Target, a DUF952 domain-containing protein from Actinomycetes: MQIFHLARAADWQAAQASGAYTTSTRTASLAEEGFIHASTAEQLDGTARRFYSDETAPLVVLVLDDAVIEAAGTTVRHEAASDSQSYPHIFGAIDPAWVLDARPARFDGTGALRY

Starting antibody Fv: VH: EVKLHQSGAELVNPGASVKISCKAPGYFDTEHPMEWVKQRPGHGLEWIGEILPFVSAANYNEKFKDKATFTADTSSNTAYMQLSSLTSDDSAVYYCAKDEFKYWGQGTTVTVSS VL: DIELTQSPSSMYASLGERVTITCKASQDIYNRLNWFQQKPGKSPKTLIYHATKLADGVPSRFSGSGSGQDYSLIISSLEFEDMGIYYCLQDDEFPLTFGGGTKLELK

This is the structural model for those sequences.
Amino acid sequence: MQIFHLARAADWQAAQASGAYTTSTRTASLAEEGFIHASTAEQLDGTARRFYSDETAPLVVLVLDDAVIEAAGTTVRHEAASDSQSYPHIFGAIDPAWVLDARPARFDGTGALRY
Amino acid sequence: EVKLHQSGAELVNPGASVKISCKAPGYFDTEHPMEWVKQRPGHGLEWIGEILPFVSAANYNEKFKDKATFTADTSSNTAYMQLSSLTSDDSAVYYCAKDEFKYWGQGTTVTVSS
Amino acid sequence: DIELTQSPSSMYASLGERVTITCKASQDIYNRLNWFQQKPGKSPKTLIYHATKLADGVPSRFSGSGSGQDYSLIISSLEFEDMGIYYCLQDDEFPLTFGGGTKLELK
């Protein structure tokens, strides 16, 4: 199943150089959260509006597949959040090789994420 | 002054591929995408898509997703657009633009022979 | 896709005349509109960005106005060098889209 991670372009650039992406949200690392936050396709716009609407740095959407991640030995779980939805959580660093596509993202005039 | 320099005119056979370069000496970052635009007489201007060069993240107009491929070489401050499976409909002037279209290349004319 | 309809498609005007070119979007684009000038054989040149902001080095006789779906490019006093084709572009939604152009010719 495809899952999505909204990243600052600079964090994605750094991960391509280091070989590991370790940012969970723009305010928390993998080490701090214990996992990297992700979204389904239906959840991505809501996540972007709630947590990134004031972001001025360039954003990218990282397209992932939970089957590819699990085949590499990293666990992905859909876990309940305070909003009563279950969100995919990636329990380890993202290997850049797992990223199926990286797409520039911006907010349109309604505040919705375009990517 | 930022100035975008594109590769020269191309005369190519149907079914071939062409790769257009766009060089931005002294200005290459992740903050502004490189935009690609097609212009044909009678069809106006069409947005092909964009690339963030340092991360190679791209968005394509759906009309061109099977036609165009964007790449970049950060060491030379150069972005590329490859056009594949060329037909007469691909004969056009192609532009690169950067920094929210503030800077434009001079254009590259592609002519697909019959 | 957001459609931009420019009016007129072509026009004649005299030196010193006030010229207005319009661009109507099929939906609100929140002032995410740019204006370009293209002279024969040249690449487009940015005149206006964010609907109303004059690009660096553009003469002050050019201005932009509008909001929502309705936008205008204004040349307060036409000069000979202003002849060419004018395009609008929206950058609110993917795909980015251009208007059909307005050809401005000297009367």
């Amino acid at each position: 199943m495809q899952i999505f991670h909204l990243a600052r372009a600079a964090d994605w650039q750094a991960a391509q150089a280091s070989g590991a992406y370790t940012t969970s949200t723009r305010t928390a690392s993998l080490a701090e959260e214990g996992f990297i936050h992700a979204s389904t396709a239906e959840q991505l716009d809501g996540t972007a509006r709630r947590f990134y609407s004031d972001e001025t740095a360039p954003l990218v959407v990282l397209v992932l597949d939970d089957a590819v991640i699990e085949a590499a030995g990293t666990t992905v779980r859909h876990e309940a959040a305070s909003d009563s939805q279950s969100y995919p959580h990636i329990f380890g660093a993202i290997d850049p090789a797992w990223v199926l596509d990286a797409r520039p993202a911006r907010f349109d005039g309604t505040g919705a994420l375009r990517y | 002054e930022v100035k975008l320099h594109q590769s020269g005119a191309e005369l190519v056979n149907p079914g071939a591929s062409v790769k257009i370069s766009c060089k931005a000496p002294g200005y290459f970052d992740t903050e502004h995408p490189m935009e690609w635009v097609k212009q044909r007489p009678g069809h106006g201007l069409e947005w092909i898509g964009e690339i963030l060069p340092f991360v190679s993240a791209a968005n394509y107009n759906e009309k061109f997703k099977d036609k165009a491929t964007f790449t970049a070489d950060t060491s030379s401050n150069t972005a590329y657009m490859q056009l594949s499976s060329l037909t007469s409909d691909d004969s056009a002037v192609y532009y690169c633009a950067k920094d929210e279209f503030k800077y434009w290349g001079q254009g590259t004319t592609v002519t697909v022979s019959s | 896709d957001i459609e931009l309809t420019q009016s007129p498609s072509s026009m004649y005007a005299s030196l010193g005349e006030r010229v207005t070119i319009t661009c109507k979007a099929s939906q609100d684009i929140y002032n995410r509109l740019n204006w370009f000038q293209q002279k024969p054989g040249k690449s487009p040149k940015t005149l206006i960005y964010h609907a109303t902001k004059l690009a660096d080095g553009v003469p002050s006789r050019f201005s932009g106005s509008g909001s929502g779906q309705d936008y205008s490019l204004i040349i307060s006093s036409l000069e000979f060098e202003d002849m060419g084709i004018y395009y609008c572009l929206q950058d609110d939604e993917f795909p980015l889209t251009f208007g059909g152009g307005t050809k401005l010719e000297l009367k």

The site spanned a helix (Ala9 to Gln16), a strand-and-loop stretch (Ala102 to Tyr115) and nearby Pro58 and Val60. The heavy chain (HC) met the helix and Ala102 to Arg106, while the light chain (LC) covered Arg106 onward. Antibody residues below carry HC or LC and are numbered sequentially along each chain; unlabelled residues are the target's. All structures were computed, and all binding outcomes are predictions drawn from them, not measurements.

## Round 1: HC T30P/N59D

HC Thr30 in CDR-H1 grazed Pro58, and HC Asn59 in CDR-H2 lay against Pro104, hydrogen-bonding to its backbone. The variant's predicted grip was far looser than the starting design's. No reliable pose emerged. Aspartate cannot donate that bond and proline constrains a loop, so either could have contributed.

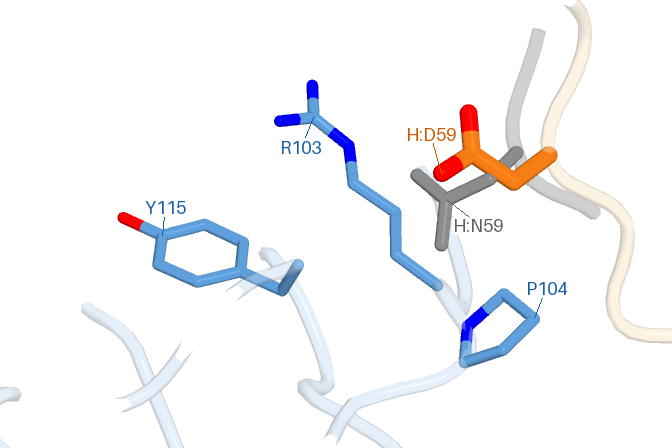
HC N59D beside Arg103, Pro104 and Tyr115, with the old side chain gray, the new one orange and target residues blue. The close-ups each come from a single predicted structure, whose polar contacts are dashed; the text follows the consensus of the predictions, so the two can differ.

## Round 2: HC V55L, LC Y30T

HC Val55 nestled against Ala9, Trp12 and Gln13, while LC Tyr30 in CDR-L1 covered Gly109 and Thr110. The computed effect on binding was strongly unfavorable. The complex could not be placed with confidence. Leucine may have crowded the helix, or threonine left the loop uncovered.

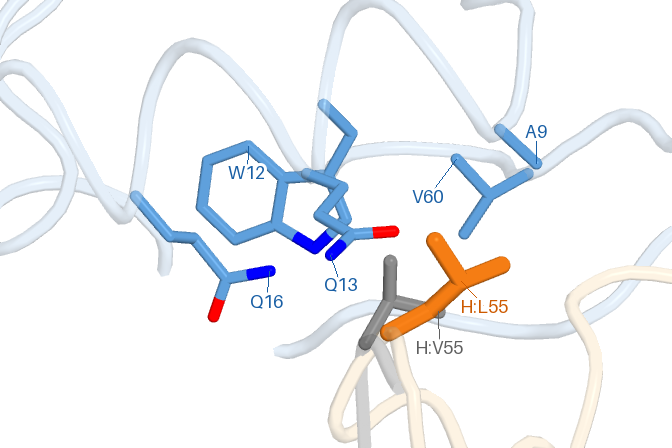
HC V55L with Ala9, Trp12 and Gln13.

## Round 3: HC N59Y, LC F94A

HC Asn59 bonded to Pro104, and LC Phe94 in CDR-L3 rested against Arg106, Arg114 and Tyr115. Upon mutation, the complex was predicted to form far less readily. With no dependable pose, I could only suspect excess bulk beside Pro104 or lost nonpolar surface beside Tyr115.

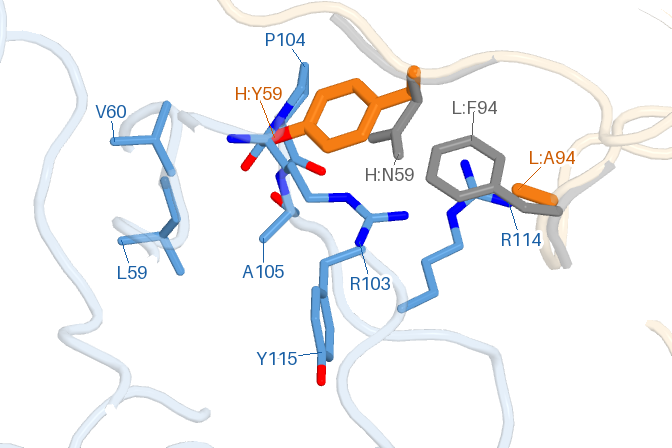
LC F94A and HC N59Y laid onto the earlier pose, near Pro104, Arg114 and Tyr115.

## Round 4: HC L52F/N59G

HC Leu52 brushed Val60 and Pro104, the proline that HC Asn59 also held. One would expect this variant to bind much more weakly than the current lead. Its pose was uncertain. The ring may have fitted poorly, or glycine may have loosened CDR-H2.

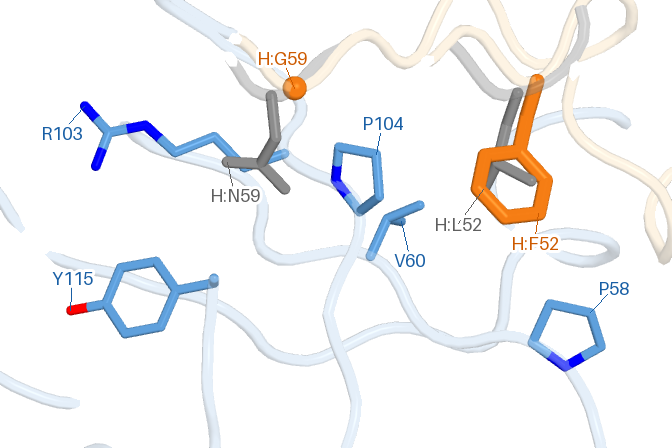
HC L52F/N59G around Val60 and Pro104.

## Round 5: LC R32E/D92Y

LC Arg32 just reached Phe107. LC Asp92 sat near the like-charged Asp108, hydrogen-bonded to the Gly109 backbone, and bonded to Arg114 through its own backbone. The modelled grip was far looser, and no trustworthy pose remained. Tyrosine may have disrupted those bonds, while glutamate added negative charge near an already acidic spot.

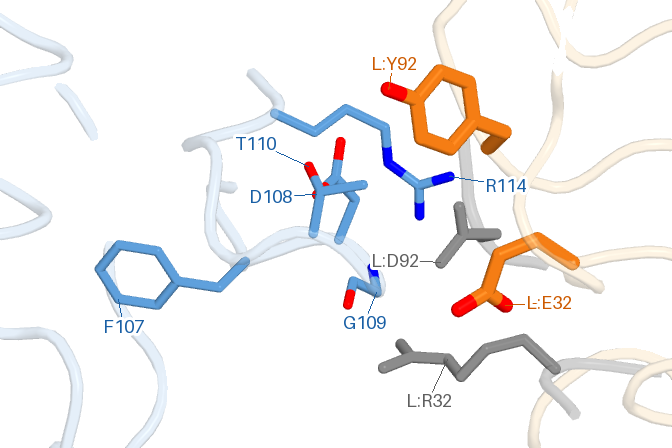
LC R32E/D92Y with Phe107, Asp108, Gly109 and Arg114.

## Round 6: LC R32Y/E93K

LC Arg32 had only its glancing contact with Phe107, and LC Glu93 pressed against Asp108, acid against acid. The predicted effect was favorable, and this became the current lead.

LC Lys93 formed a salt bridge with Asp108, and LC Tyr32 lightly touched Arg106 and Gly109. LC Asp91 gained salt bridges to Arg106 and Arg114 plus a backbone hydrogen bond to Arg106, while HC Glu50 lost its bridge to Arg106. Turning repulsion into attraction probably helped, but removing a positive charge near the target's arginines might have too.

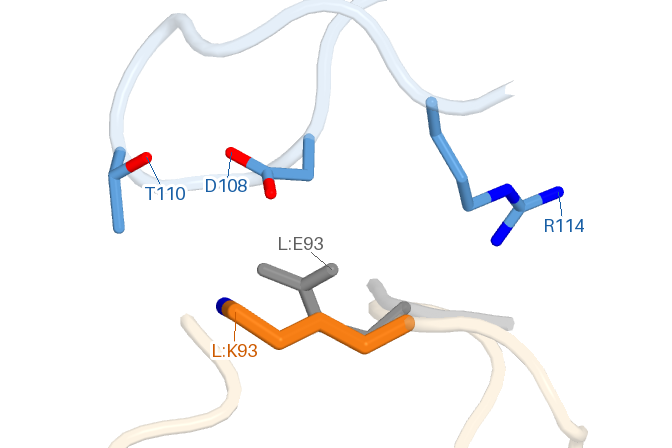
LC E93K with Asp108, Thr110 and Arg114.

## Round 7: HC F54Y, LC F94G

HC Phe54 leaned on Gln13, and LC Phe94 on Arg114 and Tyr115. With these mutations, the complex was predicted to form less readily. HC Tyr54 only skimmed Gln13, LC Gly94 kept just a trace of contact with Arg114, and the LC Lys93 salt bridge disappeared. Thinner packing at both positions was a plausible cause.

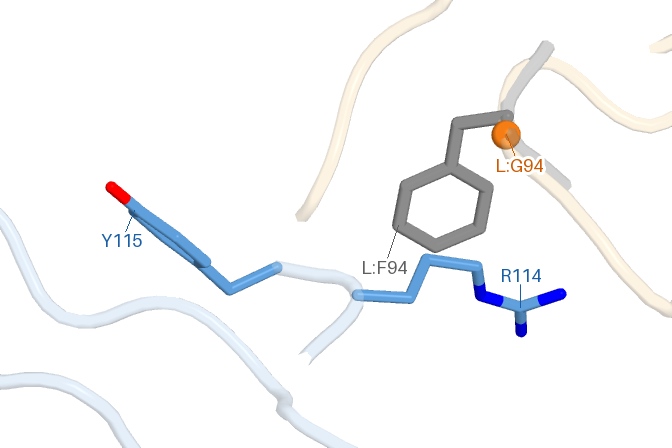
LC F94G beside Arg114 and Tyr115.

## Round 8: HC A58G, LC Y30N

HC Ala58 made a backbone-to-backbone hydrogen bond with Ala102, and LC Tyr30 lay over Gly109 and Thr110. One would expect much weaker binding than the current lead's. No convincing pose was found. Glycine can make the same bond, but its flexibility may have unsettled it, and asparagine offered the loop less surface than a ring.

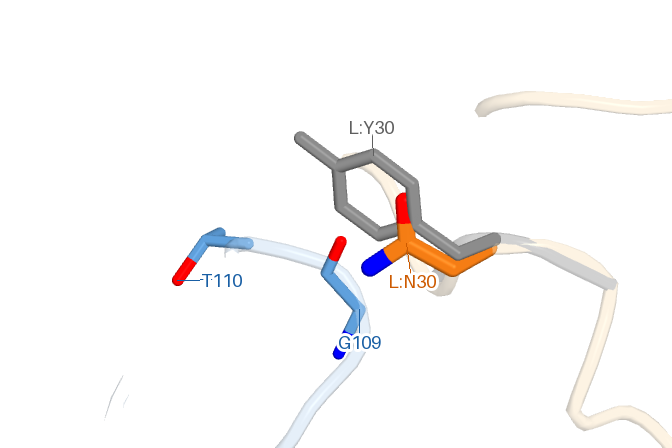
LC Y30N laid onto the earlier pose, by Gly109 and Thr110.

## Round 9: HC A57S, LC Y32W

HC Ala57 fitted against Ala102, Arg103 and Pro104, while LC Tyr32 grazed Arg106 and Gly109. The predicted grip was far looser. HC Ser57 hydrogen-bonded to the Ala102 backbone but lost Arg103, and the HC Ala58 backbone bond vanished. LC Trp32 settled against Arg106. The new hydroxyl may have competed with the backbone pairing, though the larger ring could also have shifted things.

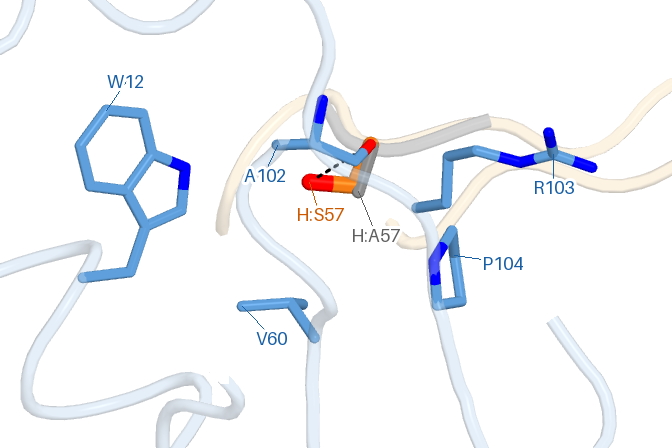
HC A57S against Ala102, Arg103 and Pro104.

## Round 10: LC Y30Q/K93E

LC Tyr30 covered Gly109 and Thr110, and LC Lys93 paired with Asp108. The computed effect was strongly unfavorable. LC Gln30 still reached both loop residues, but LC Glu93 restored the like-charge encounter with Asp108. HC Phe54 lost Gln13, while HC Val55 gained Ala9 and LC Tyr32 closed on Gly109. The result fitted the charge argument from round 6, although a ring was also lost.

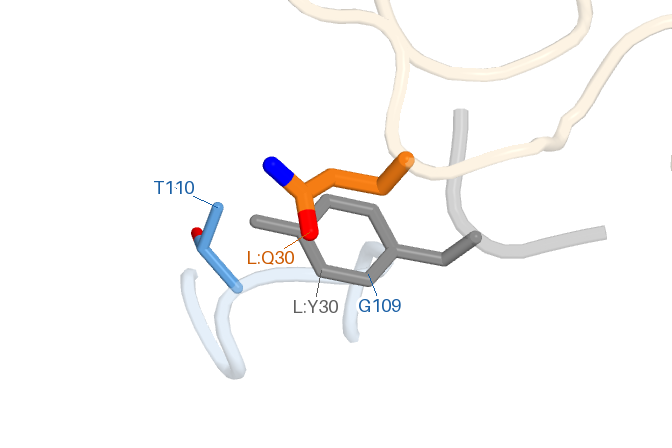
LC Y30Q with Gly109 and Thr110.

## Round 11: LC I29V/F94L

LC Ile29 had no lasting target contact, and LC Phe94 rested on Arg114 and Tyr115. Upon mutation, the complex was predicted to form more readily, so both changes entered the current lead. LC Leu94 kept both neighbors, LC Val29 stayed off the target, and HC Phe54 lost its packing with Gln13. The contacts did not explain the gain, but an aromatic ring seemed unnecessary at LC 94.

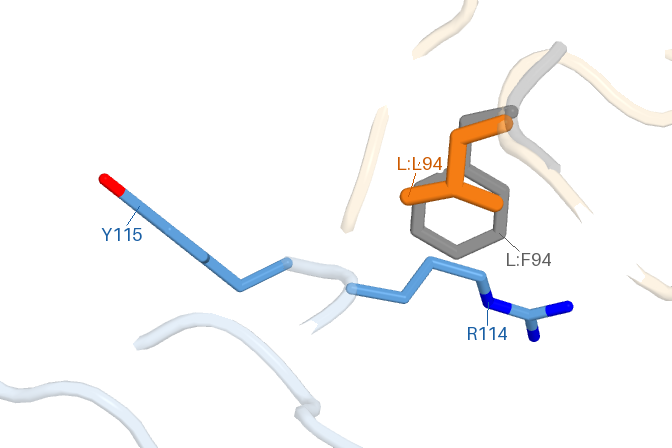
LC F94L beside Arg114 and Tyr115.

## Round 12: HC E50M/V55S

HC Glu50 now only brushed Pro104 and Arg114, while HC Val55 sat against Trp12 and Gln13. One would expect this variant to bind far more weakly. It gave no reliable pose. Serine probably suited Trp12 less than a nonpolar side chain did, and methionine removed a negative charge near Arg114.

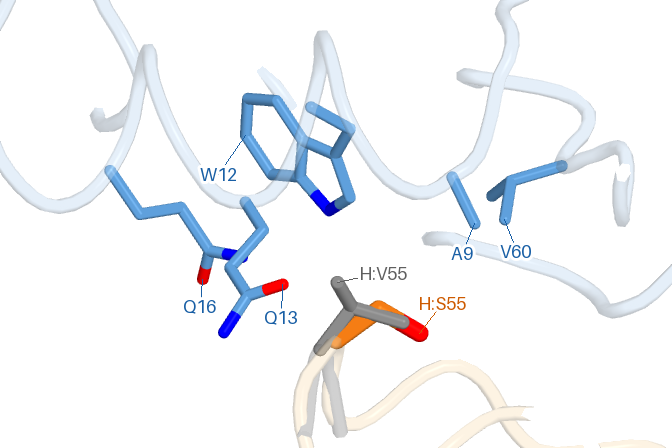
HC V55S laid onto the earlier pose, near Trp12 and Gln13.

## Round 13: HC L52Q, LC L94W

HC Leu52 lay against Pro104, and LC Leu94 against Arg114 and Tyr115. The modelled grip was much looser, with the pose left unresolved. Glutamine put a polar group against a nonpolar proline ring, and tryptophan may have exceeded the space that held leucine or phenylalanine.

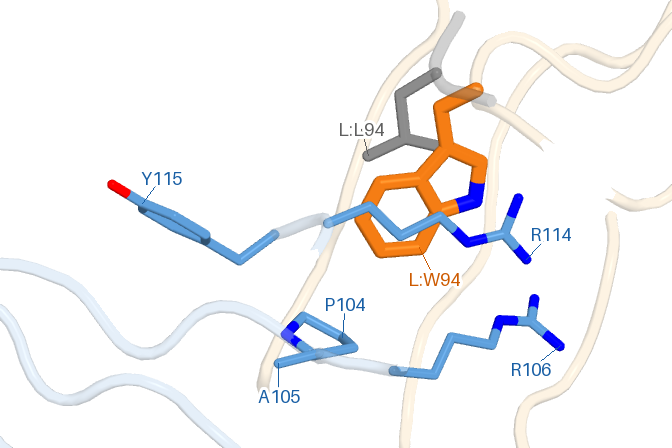
LC L94W among Arg106, Arg114 and Tyr115.

## Round 14: HC T30K/P53I

HC Thr30 grazed Pro58, and HC Pro53 made no consistent target contact. The predicted effect was favorable, and the pair joined the current lead. HC Lys30 lightly touched Gln13 and Pro58, and HC Ile53 stayed off the target. Next door, HC Phe54 gained packing with Ala9 and Gln13. Replacing proline may have let CDR-H2 seat that ring better, though neither mutation was tested alone.

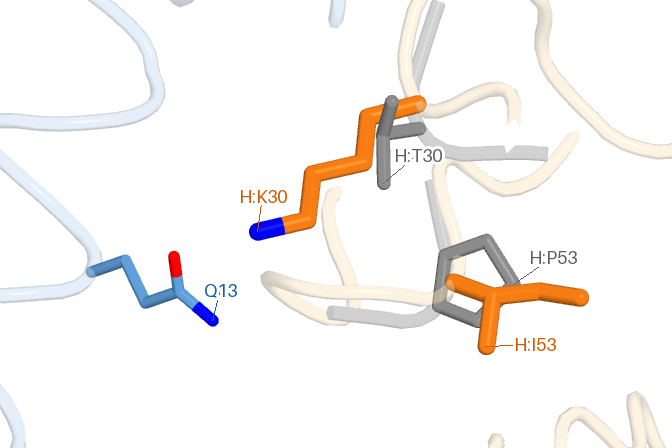
HC T30K/P53I with Gln13.

## Round 15: HC E50D/V55L

HC Glu50 skimmed Pro104 and Arg114, and HC Val55 contacted Trp12 and Gln13. With this pair, the complex was predicted to form far less readily. HC Asp50 no longer reached Arg114. HC Leu55 added Ala9 just as HC Phe54 lost it, and HC Leu52 closed on Pro104. Leucine may have displaced the neighboring ring, or the shorter acid weakened the attraction to Arg114.

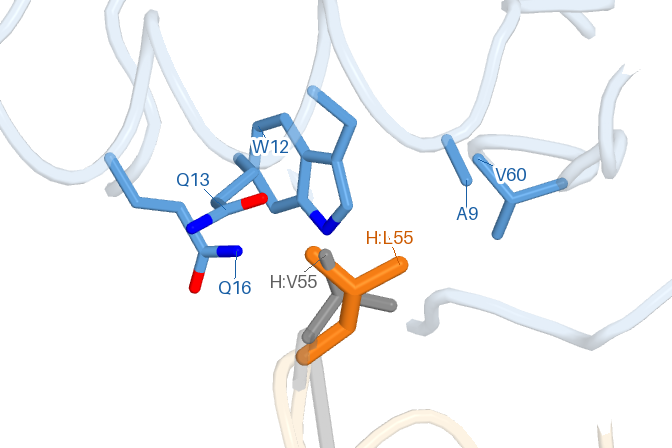
HC V55L against Ala9, Trp12 and Gln13.

## Round 16: HC A58V/N59S

HC Ala58 bonded backbone to backbone with Ala102, and HC Asn59 bonded to the Pro104 backbone. One would expect this variant to bind about as tightly as the current lead, which stayed in place. HC Val58 preserved the main-chain bond, while HC Ser59 merely brushed Pro104. The asparagine's bond therefore looked dispensable here, unless valine compensated for its loss.

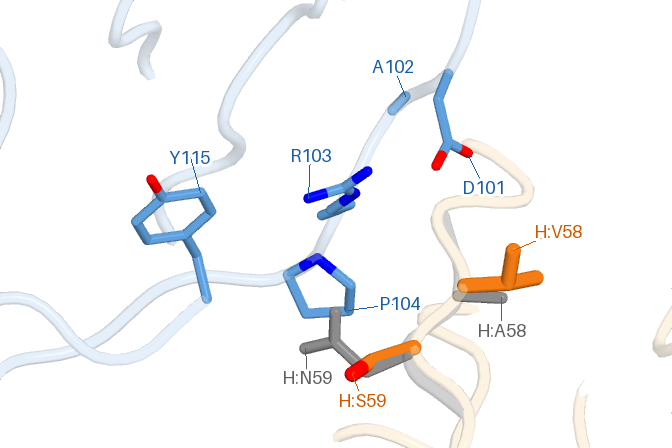
HC A58V/N59S alongside Ala102, Arg103 and Pro104.

## Round 17: HC E50Y/F54Q

HC Glu50 lightly touched Pro104 and Arg114, and HC Phe54 covered Ala9 and Gln13. The predicted grip was far looser. HC Gln54 lay against Gln13 and hydrogen-bonded to it, but gave up Ala9. HC Tyr50 and HC Leu52 pressed on Pro104, and HC Ala57 lost Arg103. The new bond apparently could not offset the lost ring, the lost charge, or both.

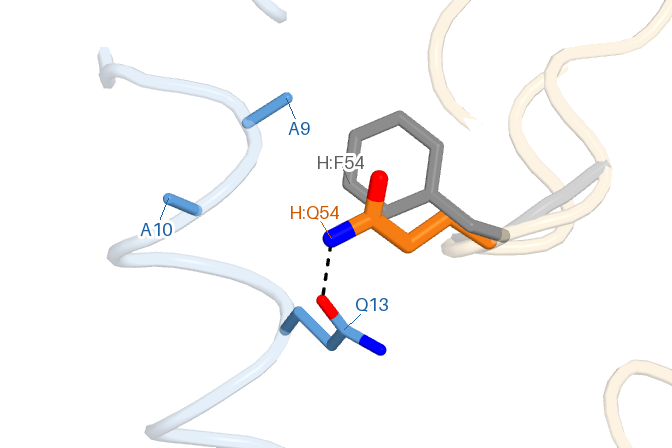
HC F54Q with Ala9, Ala10 and Gln13.

## The overall best design

The round 14 design finished on top, carrying HC T30K/P53I and LC I29V/R32Y/E93K/F94L. Its predicted binding was far better than the starting design's, and its interface was modelled with confidence.

Final sequence: VH: EVKLHQSGAELVNPGASVKISCKAPGYFDKEHPMEWVKQRPGHGLEWIGEILIFVSAANYNEKFKDKATFTADTSSNTAYMQLSSLTSDDSAVYYCAKDEFKYWGQGTTVTVSS VL: DIELTQSPSSMYASLGERVTITCKASQDVYNYLNWFQQKPGKSPKTLIYHATKLADGVPSRFSGSGSGQDYSLIISSLEFEDMGIYYCLQDDKLPLTFGGGTKLELK

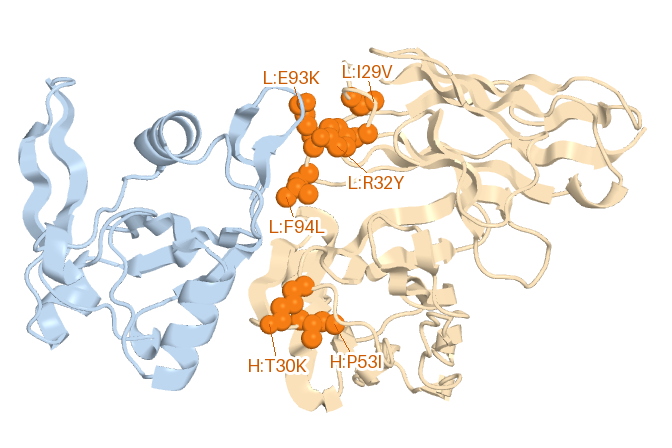
The whole final complex, with the target pale blue, the antibody pale orange and side chains that differ from the start as orange spheres.

## What this target wants

Mutations always came in pairs, so these preferences are inferences. On the heavy chain, the predictions favored nonpolar cover for the helix: HC Phe54 over Ala9 and Gln13, and compact HC Val55 against Trp12. Along the strand, they favored small HC Ala57 and an intact backbone bond from HC 58 to Ala102, made by alanine or valine. HC 59 accommodated a small neutral polar residue, asparagine or serine.

On the light chain, they favored LC Tyr30 over Gly109 and Thr110, LC Asp91 bridging Arg106 and Arg114, and LC Asp92 bonding to Gly109 and Arg114 despite the nearby Asp108. LC 94 suited a medium-sized hydrophobic residue against Arg114 and Tyr115. Lysine was preferred to glutamate at LC 93, although its bridge to Asp108 was not among the final model's main contacts.

The predictions argued against adding acid near Asp108, putting glycine at HC 58, HC 59 or LC 94, making LC 94 very small or very large, and trading nonpolar packing for a lone hydrogen bond. Every variant that replaced HC Glu50 or HC Leu52 also fared much worse, so both seemed worth keeping despite their modest contacts.